The target is a DUF402 domain-containing protein from Actinomycetes, and the sequence below may be one domain of it.

Target sequence: MHPPKHETFDLSARTNTDPKGIVRAVDEYVVRPWGLYVARPTPGRPQFHYLESWLLPSLGLRATVFHFNPGHERDQDYYLDVGEYTPGPDVWTSEDHYLDLVVRTGRDVVFADIDELLEATRHGLLAPGIAEQAVQRAVHAVDGLARNGYDLNAWLAGEGIQLVWR

The binder is a small helical protein of 83 residues, and its starting sequence is the first baseline.

Starting binder: SHRGKADEIERDVGRRVERVRRSPSVPPAAAEKFARFMGAAVAQYRAGRVKQARLLLELLAVIYPDSPPKVRALRETLEEVLQ

A model of the two together, with the target as the first chain:
């Protein structure tokens, strides 16, 4: 088990520094009052070659569309990471809180990595109050998705958040 | 049937959550957080995702070690069912 992972998103440099400290080139950032869009290649990853994300501070979510390599396709439309996303004028930051959701549009949403959050909390790597917040953010998303036919874009449009994907 | 069991559990959870909401010793905001958390666990169980439901309940115990007795009793009952 690991401590919470951190990333930085340097808007002017067009870079994303990943949790291992590797600086990744970013093709596109789009800033909205409610979020940050990130589009970048993923060199060296066998499963996918590109990702697009929206960081959504008010919801504590990062919504990601992975562009899977042939033969690695997964039955998922969106991956939602729960965490703390902090806007800045030049740099945004993220802290991952272990808990994830896998969305299959029109079908369901499934919790992932509950055991990682449980272990991190038990071992004092994450404060119980932050773990509670992570669960509440995930449950809020599950409820919103369920009320909107498990369509992420439709749910968020009802929240005033217009996600655009390539 | 699993669906029949899930229906029974969901109704029992609903009644117990309502008792928590009416408890003068539980702040309303805390009651709603518990209700949403328990609802999520039941939803995972109903969908056949028993492992996820059980893990959510274990997590609840770690987050709220001093849960109100009615919430703890409900959690323990559901854990027993999910064995």
């Amino acid at each position: 088990m690991h401590p919470p992972k951190h990333e930085t998103f340097d808007l002017s440099a067009r870079t994303n520094t990943d949790p291992k400290g590797i600086v990744r080139a970013v093709d596109e950032y789009v800033v909205r009052p409610w979020g940050l869009y990130v589009a970048r290649p993923t060199p060296g990853r066998p499963q996918f070659h590109y990702l697009e994300s929206w960081l959504l501070p008010s919801l504590g979510l990062r919504a990601t569309v992975f562009h899977f390599n042939p033969g690695h396709e997964r039955d998922q439309d969106y991956y939602l990471d729960v965490g703390e996303y902090t806007p800045g004028p030049d740099v945004w930051t993220s802290e991952d809180h272990y808990l994830d959701l896998v969305v299959r549009t029109g079908r369901d949403v499934v919790f992932a990595d509950i055991d990682e959050l449980l272990e991190a909390t038990r071992h004092g790597l994450l404060a119980p109050g932050i773990a509670e917040q992570a669960v509440q953010r995930a449950v809020h998303a599950v409820d919103g998705l369920a009320r909107n036919g498990y369509d992420l874009n439709a749910w968020l449009a009802g929240e005033g958040i217009q996600l655009v994907w390539r | 049937s699993h669906r029949g069991k899930a229906d029974e559990i969901e109704r029992d959870v609903g009644r117990r959550v309502e008792r928590v909401r009416r408890s003068p010793s539980v702040p309303p905001a805390a009651a709603e957080k518990f209700a949403r958390f328990m609802g999520a666990a039941v939803a995972q169980y109903r969908a056949g995702r028993v492992k996820q439901a059980r893990l959510l309940l274990e997590l609840l115990a770690v987050i709220y070690p001093d849960s109100p007795p009615k919430v703890r009793a409900l959690r323990e009952t559901l854990e027993e069912v999910l064995q």

The structures and outcomes described here are all computed, not measured: each effect on binding is a structure prediction model's output, and none comes from a laboratory test.

The site on the target joins a strand, from Asp108 to Phe111, to helices running from Ile114 to Val139. Its middle is nonpolar, with Phe111, Ile114, Leu117, Leu118, Val135 and Val139. Charge sits around it: Asp108, Asp115 and Glu132 are acidic, Arg122 basic. The starting binder lays Leu55, Leu56, Leu59 and Val62 of its helix 3 along the nonpolar part, while its Lys33, Arg49 and Glu58 form salt bridges with the target's Glu132, Asp108 and Arg122.

### Trial 1: positions 40, 56, 58 and 59

What happens when two larger side chains, a charge and a trimmed leucine arrive together, as p.Ala40Tyr, p.Leu56Lys, p.Glu58Phe and p.Leu59Val? The set ranks far worse, and the baseline stays. The binder settles in a different pose. Tyr40, on helix 2, now reaches the target's Val142, Asp143 and Ala146, with a hydrogen bond to Asp143. On helix 3, Lys56 keeps Phe111 but loses Ile114, Phe58 gives up the salt bridge with Arg122, and Val59 no longer touches Leu117 or Leu118. Probably the new contacts don't repay the lost charge pair and nonpolar packing, though the four swaps can't be separated.

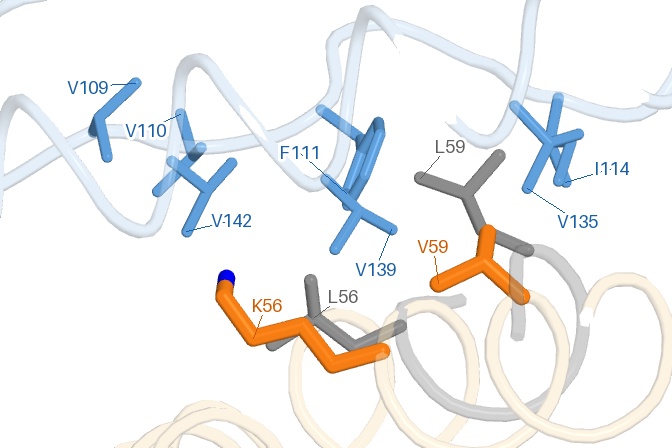
Close-up of p.Leu59Val and p.Leu56Lys, old side chains gray, new ones orange and target residues blue, including Phe111, Ile114 and Val135. Each close-up shows one of several predicted models, with close polar atoms joined by dashes; some don't hold up in repeat predictions, and the text doesn't count them.

### Trial 2: positions 36, 56, 59 and 64

Can the nonpolar face of helix 3 take charge? This trial brings p.Leu56Asp and p.Leu59Arg, with p.Arg36Thr on helix 2 and p.Tyr64Asp in a loop. The calculation strongly disfavors the combination, so the baseline holds. No trustworthy placement comes out of the model, so there are no new contacts to read. In the baseline, Leu56 lies on the target's Phe111 and Ile114, and Leu59 on Leu117, Leu118 and Val135. Charged groups are likely costly to bury against such residues, which may be part of the trouble.

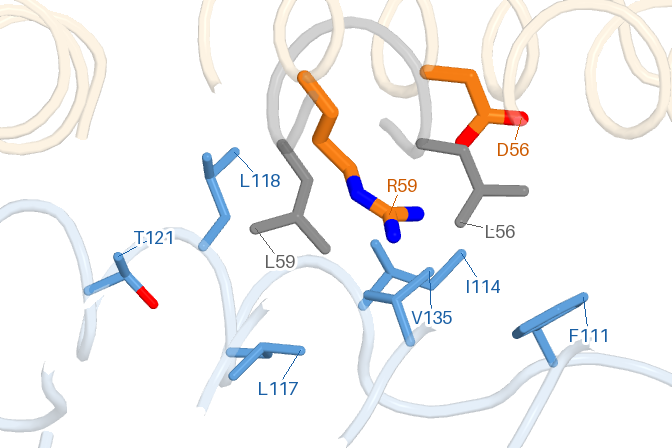
Close-up of p.Leu59Arg and p.Leu56Asp, with target residues including Phe111, Ile114, Leu118 and Val135.

### Trial 3: positions 33, 36 and 58

Does the rim need its charges? Here p.Lys33Ser and p.Arg36Leu change helix 2, and p.Glu58Phe changes helix 3. Together they are predicted to diminish binding by a large margin, and they are dropped. Lys33 had paired with the target's Glu132, Glu58 with Arg122, and Arg36 had rested on Val139 and His140. Neither serine nor phenylalanine carries a charge, so both salt bridges become impossible, a plausible reason for the fall. The variant's own pose is too uncertain to say more.

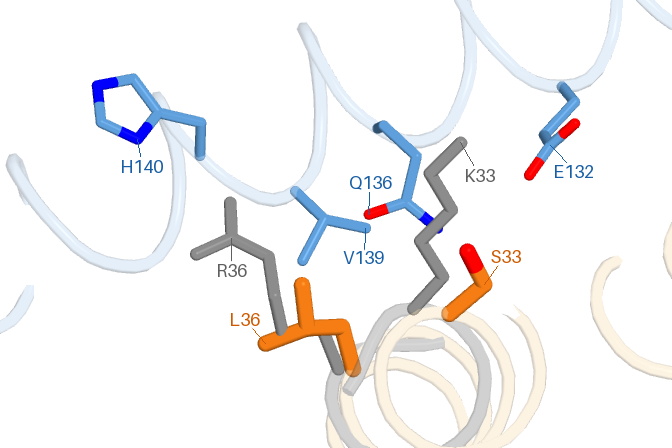
Close-up of p.Arg36Leu and p.Lys33Ser, with the target's Glu132, Gln136, Val139 and His140.

### Trial 4: positions 33, 55 and 58

What if the replacements stay closer in size or polarity? The swaps are p.Lys33Gln, p.Leu55Ile and p.Glu58Tyr. Again the result ranks far worse than the baseline, which is kept. Glutamine is polar but neutral, and so is tyrosine, so the charge pairs with the target's Glu132 and Arg122 are gone once more; that may weigh more than the mild change at Leu55, which sits on Ile114 and Asp115. The model offers no dependable pose with which to test the idea.

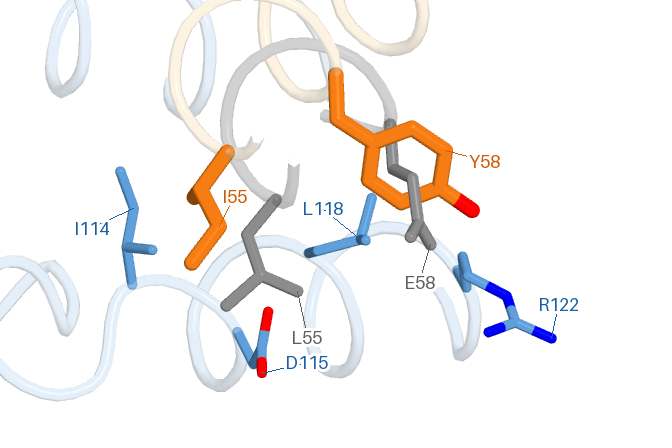
Close-up of p.Leu55Ile and p.Glu58Tyr, with the target's Ile114, Asp115, Leu118 and Arg122.

### Trial 5: positions 37, 44, 59 and 64

Could one greasy side chain stand in for another? The trial combines p.Phe37Ile and p.Gln44Leu on helix 2 with p.Leu59Tyr on helix 3 and p.Tyr64Pro in the loop. The calculation disfavors it heavily, and nothing is carried forward. Leu59 had filled a spot among the target's Leu117, Leu118 and Val135, where tyrosine's extra bulk and hydroxyl may be unwelcome. Proline also cannot supply the hydrogen bond that Tyr64 made to Glu132. With no reliable placement, blame can't be assigned.

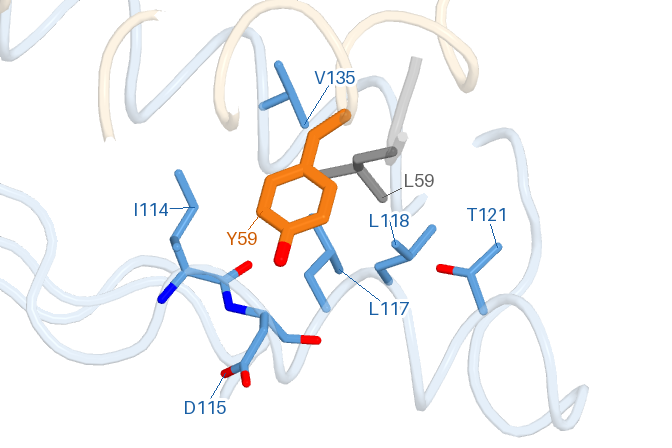
Close-up of p.Leu59Tyr, with target residues including Ile114, Leu117, Leu118 and Val135.

### Trial 6: positions 36, 37, 49 and 62

What does the loop arginine contribute? It is replaced in p.Arg49Val, alongside p.Arg36Ile, p.Phe37Gln and p.Val62Leu. The group ranks far worse, leaving the baseline unchanged. Arg49 had made a salt bridge with the target's Asp108, a hydrogen bond to the backbone of Val109, and contact with Val110. Valine can offer neither the charge nor the side-chain hydrogen bond, a likely handicap. Phe37 also loses its aromatic ring, which had rested on Val135, and the pose is unresolved, so the share of each swap is unknown.

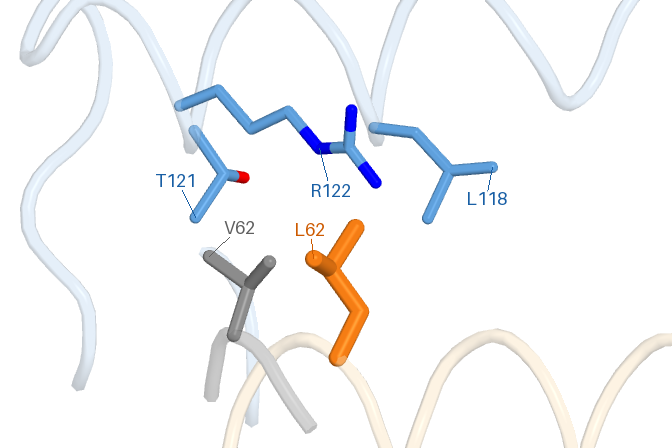
Close-up of p.Val62Leu, with the target's Leu118, Thr121 and Arg122.

### Trial 7: positions 36, 52, 56 and 58

If acid suits helix 3 poorly, how about base? The swaps are p.Gln52Arg, p.Leu56Arg and p.Glu58Leu on that helix, plus p.Arg36Lys on helix 2. Binding is predicted to diminish greatly, and the baseline remains. Gln52 and Leu56 both lie on the target's Ile114, with Leu56 also on Phe111. Two positive charges arriving beside these nonpolar residues probably hurt, though Glu58's lost pairing with Arg122 is tangled up in the same result. The model finds no pose it can stand behind.

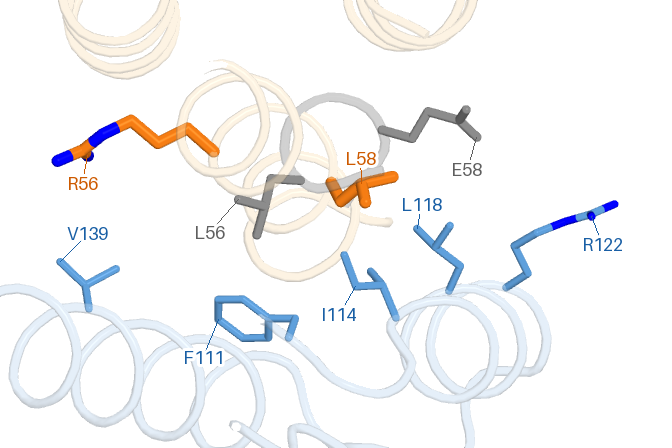
Close-up of p.Glu58Leu and p.Leu56Arg, with target residues including Phe111, Ile114, Leu118 and Arg122.

### Trial 8: position 64

How much does the loop tyrosine matter on its own? A single swap, p.Tyr64Val, puts the question. It ranks about level with the baseline, and it isn't adopted. Tyr64 had packed against the target's Glu132 and shared a hydrogen bond with it; Val64 has no lasting contact with the target. Meanwhile the binder's Phe37 picks up Glu132 and Gln136. That gain may offset the loss, and it suggests the tyrosine is replaceable.

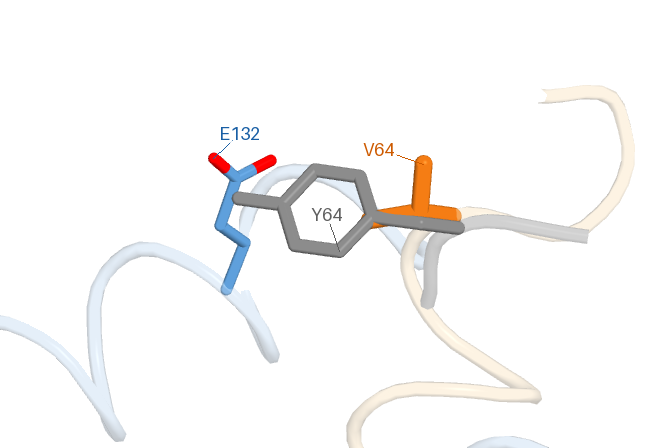
Close-up of p.Tyr64Val, with the target's Glu132.

### Trial 9: positions 37, 58, 59 and 63

What follows from reshaping the nonpolar contacts while adding an acid at the edge? The trial joins p.Phe37Leu, p.Glu58Gln, p.Leu59Phe and p.Ile63Glu. It is disfavored by a wide margin, and the baseline carries on. Ile63 had sat on the target's Ala131 and Glu132, so Glu63 would place a negative charge near another one, where repulsion is likely. Gln58, being neutral, also cannot keep the salt bridge with Arg122. The predicted pose is not firm enough to show where the new side chains go.

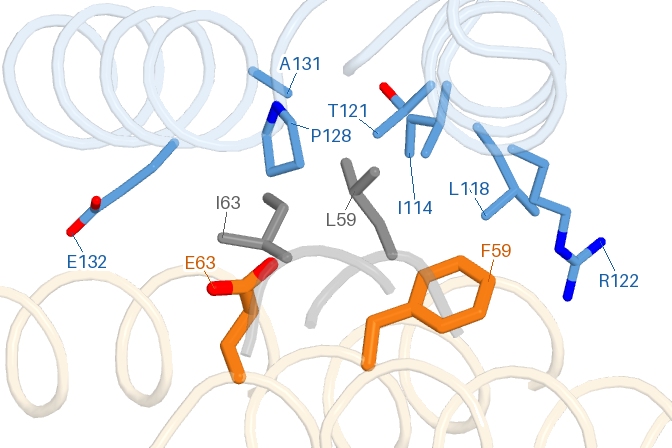
Close-up of p.Leu59Phe and p.Ile63Glu, with target residues including Leu118, Arg122, Ala131 and Glu132.

### Trial 10: positions 37, 40, 56 and 59

Would more aromatic surface grip the nonpolar patch better? The swaps are p.Phe37Trp, p.Ala40Val, p.Leu56Tyr and p.Leu59Phe. The set ranks far worse, and the baseline stands. This time the contacts can be read. Trp37 moves from the target's Val135 to Val139, Tyr56 keeps Phe111 but loses Ile114, and Phe59 loses Leu117. Elsewhere the binder's Gln52, Val62 and Ile63 each lose a contact. The larger rings probably fit less closely than the side chains they replace.

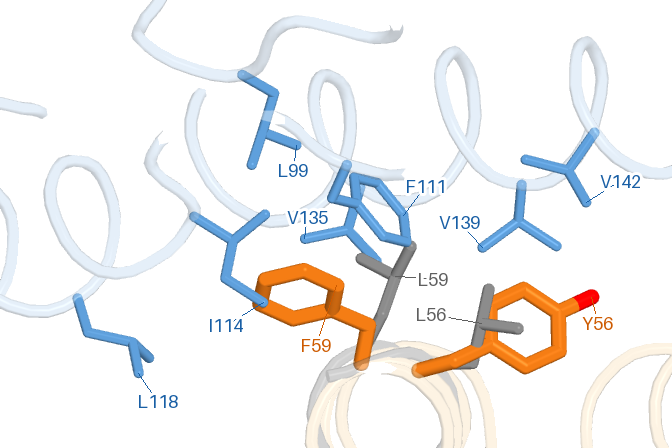
Close-up of p.Leu59Phe and p.Leu56Tyr, with target residues including Phe111, Ile114, Leu118 and Val135.

### Trial 11: positions 12, 36, 61 and 79

Can changes mostly away from the target alter the ranking? Only one of these four, p.Arg36Asn, is at a contacting position; p.Asp12Ser, p.Ala61Ile and p.Glu79Asp have no steady contact before or after. The set ranks better, and all four swaps enter the new baseline. Arg36 had rested on the target's Val139 and His140, whereas Asn36 hydrogen-bonds to Gln136. Gln52 gains a hydrogen bond to the backbone of Phe111, as Leu56 lets go of that residue. Polar pairing at Asn36 may help, but the three distant swaps could matter as much.

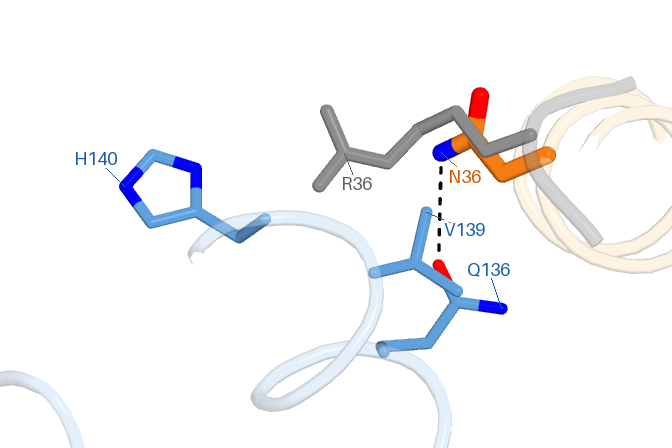
Close-up of p.Arg36Asn, with the target's Gln136, Val139 and His140.

### Trial 12: positions 13, 44 and 52

What do two new acids do near the target's strand? The trial sets p.Gln44Glu and p.Gln52Asp beside p.Val13Ala, which lies away from the interface. The calculation favors the trio, and it joins the baseline. Glu44 still lies on the target's Phe111 and Asp52 on Ile114, but Asp52 loses the hydrogen bond to Phe111's backbone, and Val62 loses Leu118 and Arg122. On contacts alone one would expect no gain, so they don't explain this one.

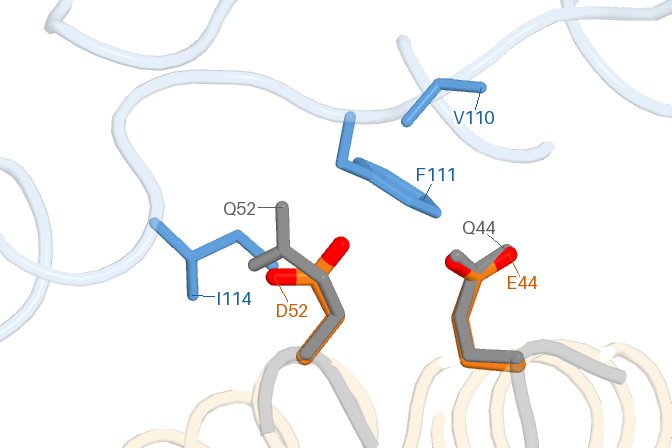
Close-up of p.Gln52Asp and p.Gln44Glu, with the target's Val110, Phe111 and Ile114.

### Trial 13: positions 40, 55 and 56

If the new side chains touch the same target residues, is the outcome the same? The swaps are p.Ala40Val, p.Leu55His and p.Leu56Ile. Together they rank far worse, and the baseline is retained. Yet His55 still meets the target's Ile114 and Asp115, Ile56 still meets Ile114, and Val40 meets Phe111 and Val139. Phe37 even gains contacts, while Lys33 and Asn36 lose hydrogen bonds to Gln136. Those losses look small beside the drop, which the contacts leave largely unexplained.

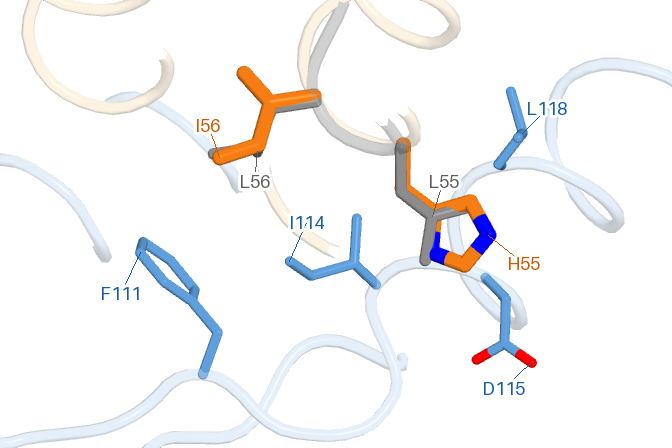
Close-up of p.Leu55His and p.Leu56Ile, with the target's Phe111, Ile114, Asp115 and Leu118.

### Trial 14: position 71

Can a residue on helix 4, with no steady contact with the target, make a difference by itself? The swap is p.Val71Ala. It is predicted to boost binding, and it becomes part of the baseline. Since Ala71 has no steady contact with the target either, any effect is probably indirect. Phe37 now also packs against the target's Glu132 and Gln136, and Ala40 against Val139, while Lys33 and Asn36 lose their hydrogen bonds to Gln136. Why a smaller side chain here brings this about is not evident.

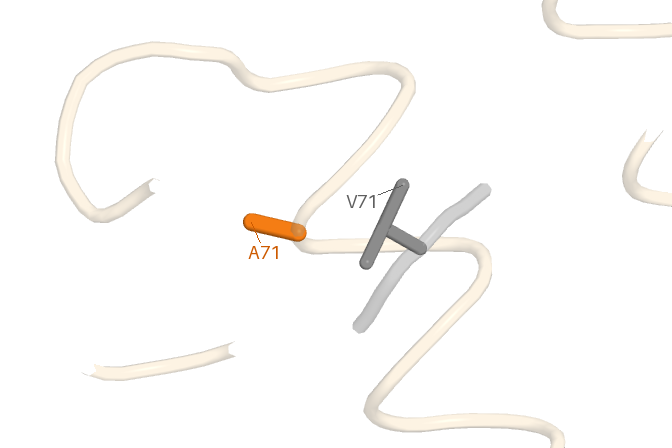
Close-up of p.Val71Ala, where no target residue is close enough to be drawn.

### Trial 15: positions 37, 55, 59 and 63

How far does the interface depend on its nonpolar anchors? Four are replaced: p.Phe37Ala, p.Leu55Lys, p.Leu59Asn and p.Ile63Phe. The calculation disfavors the result strongly, and the baseline is untouched. The binder shifts to another pose, in which none of the four new side chains keeps a steady contact with the target. Alanine is small, lysine charged and asparagine polar, so much of the nonpolar packing is probably forfeited, though no one swap can be held responsible.

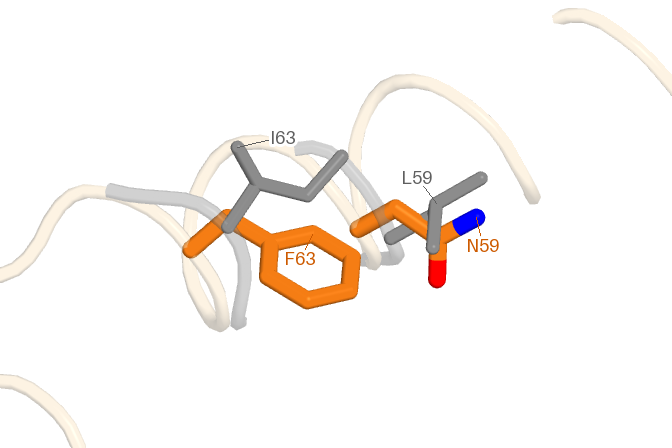
Close-up of p.Leu59Asn and p.Ile63Phe, where no target residue is close enough to be drawn.

### Trial 16: positions 37, 40, 49 and 60

Glutamate is tolerated at position 44; is it also welcome at 40? The trial pairs p.Ala40Glu with p.Phe37Val, p.Arg49Gln and p.Leu60Met. It ranks far worse, so the baseline is kept. Val37 holds on to the target's Val135 but loses Glu132 and Gln136, as a smaller side chain might. Gln49 drops Val110, and Lys33 loses its salt bridge with Glu132. Glu40 does touch Phe111 and Val139, so contact alone evidently doesn't rescue the set.

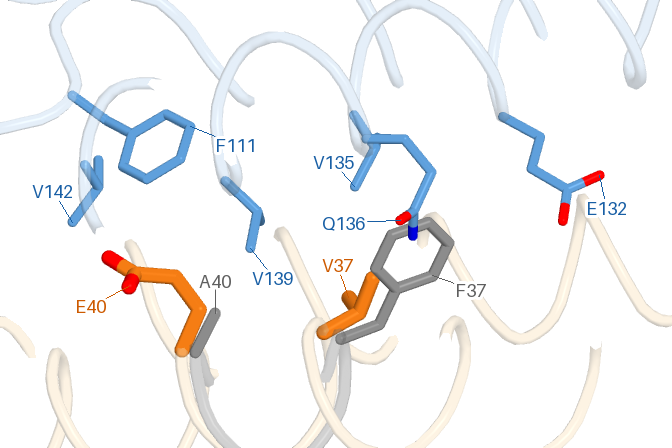
Close-up of p.Phe37Val and p.Ala40Glu, with target residues including Phe111, Glu132, Val135 and Val139.

### Trial 17: position 37

What does one added hydroxyl do to the phenylalanine? The swap is p.Phe37Tyr, alone. The prediction barely moves, and the baseline keeps its phenylalanine. Tyr37 holds the same three target residues, Glu132, Val135 and Gln136, and adds a hydrogen bond to Glu132. In exchange, Lys33 loses its packing on Glu132 and Gln136 and its salt bridge with Glu132. One polar interaction seems to replace another, which would fit a level result.

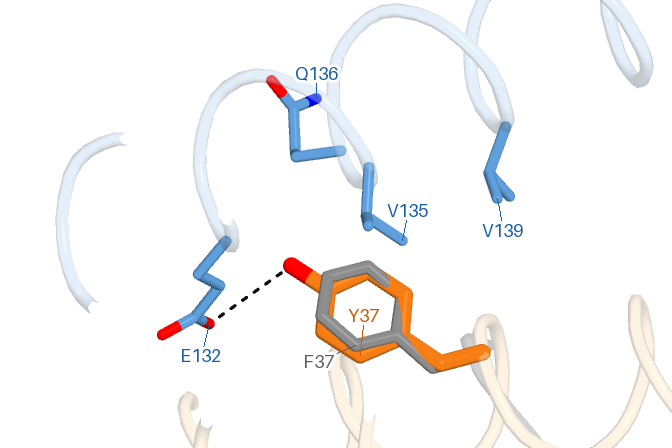
Close-up of p.Phe37Tyr, with the target's Glu132, Val135, Gln136 and Val139.

### The best design and what this target wants

The overall best is the baseline left by p.Val71Ala. It carries eight swaps: p.Asp12Ser, p.Val13Ala, p.Arg36Asn, p.Gln44Glu, p.Gln52Asp, p.Ala61Ile, p.Val71Ala and p.Glu79Asp. It ranks far better than the start, with a confidently predicted interface.

Final binder: SHRGKADEIERSAGRRVERVRRSPSVPPAAAEKFANFMGAAVAEYRAGRVKDARLLLELLIVIYPDSPPKARALRETLDEVLQ

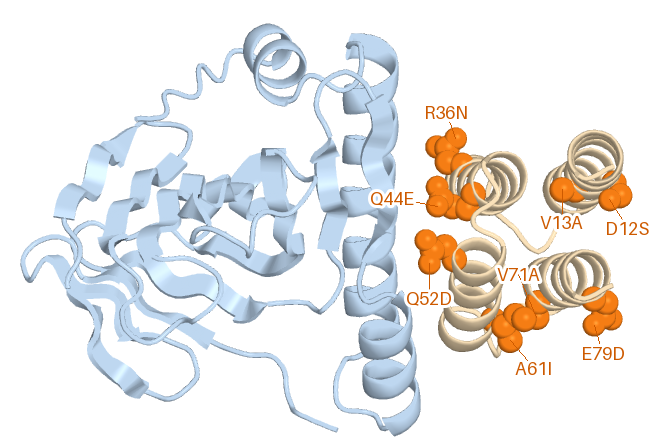
The whole final complex, target pale blue and binder pale orange, with the side chains that differ from the start as orange spheres.

So what does this target want from a binder? The predictions favor a nonpolar core on helix 3, with Leu55, Leu56, Leu59, Val62 and Ile63 against the target's Ile114, Leu117, Leu118 and Ala131. Every replacement tried at these positions, whether charged, polar, aromatic or merely reshaped, sits in a set that ranks far worse. Because they always came in company, the advice is to leave these residues alone, not to treat each as proven essential.

On helix 2, position 37 asks for an aromatic ring of moderate size: phenylalanine and tyrosine rank alike, while sets with tryptophan or smaller or polar residues fall far behind. Position 40 is best left as alanine. At the rim, an acid at 58 suits the target's Arg122, and every set that removes it does badly. Lys33 and Arg49 are sensible to keep, though less certain, since Lys33's salt bridge vanishes in the tyrosine variant at no predicted cost. Tyr64 is open to change, at least to valine.

Acids at 44 and 52 and asparagine at 36 appear in favored sets, without proof that they cause the gain. Position 71, clear of the target, is favored as alanine on its own evidence, a reminder that residues outside the interface deserve trials too. What to avoid is charge against the nonpolar core, an acid beside Glu132, and several core swaps at once.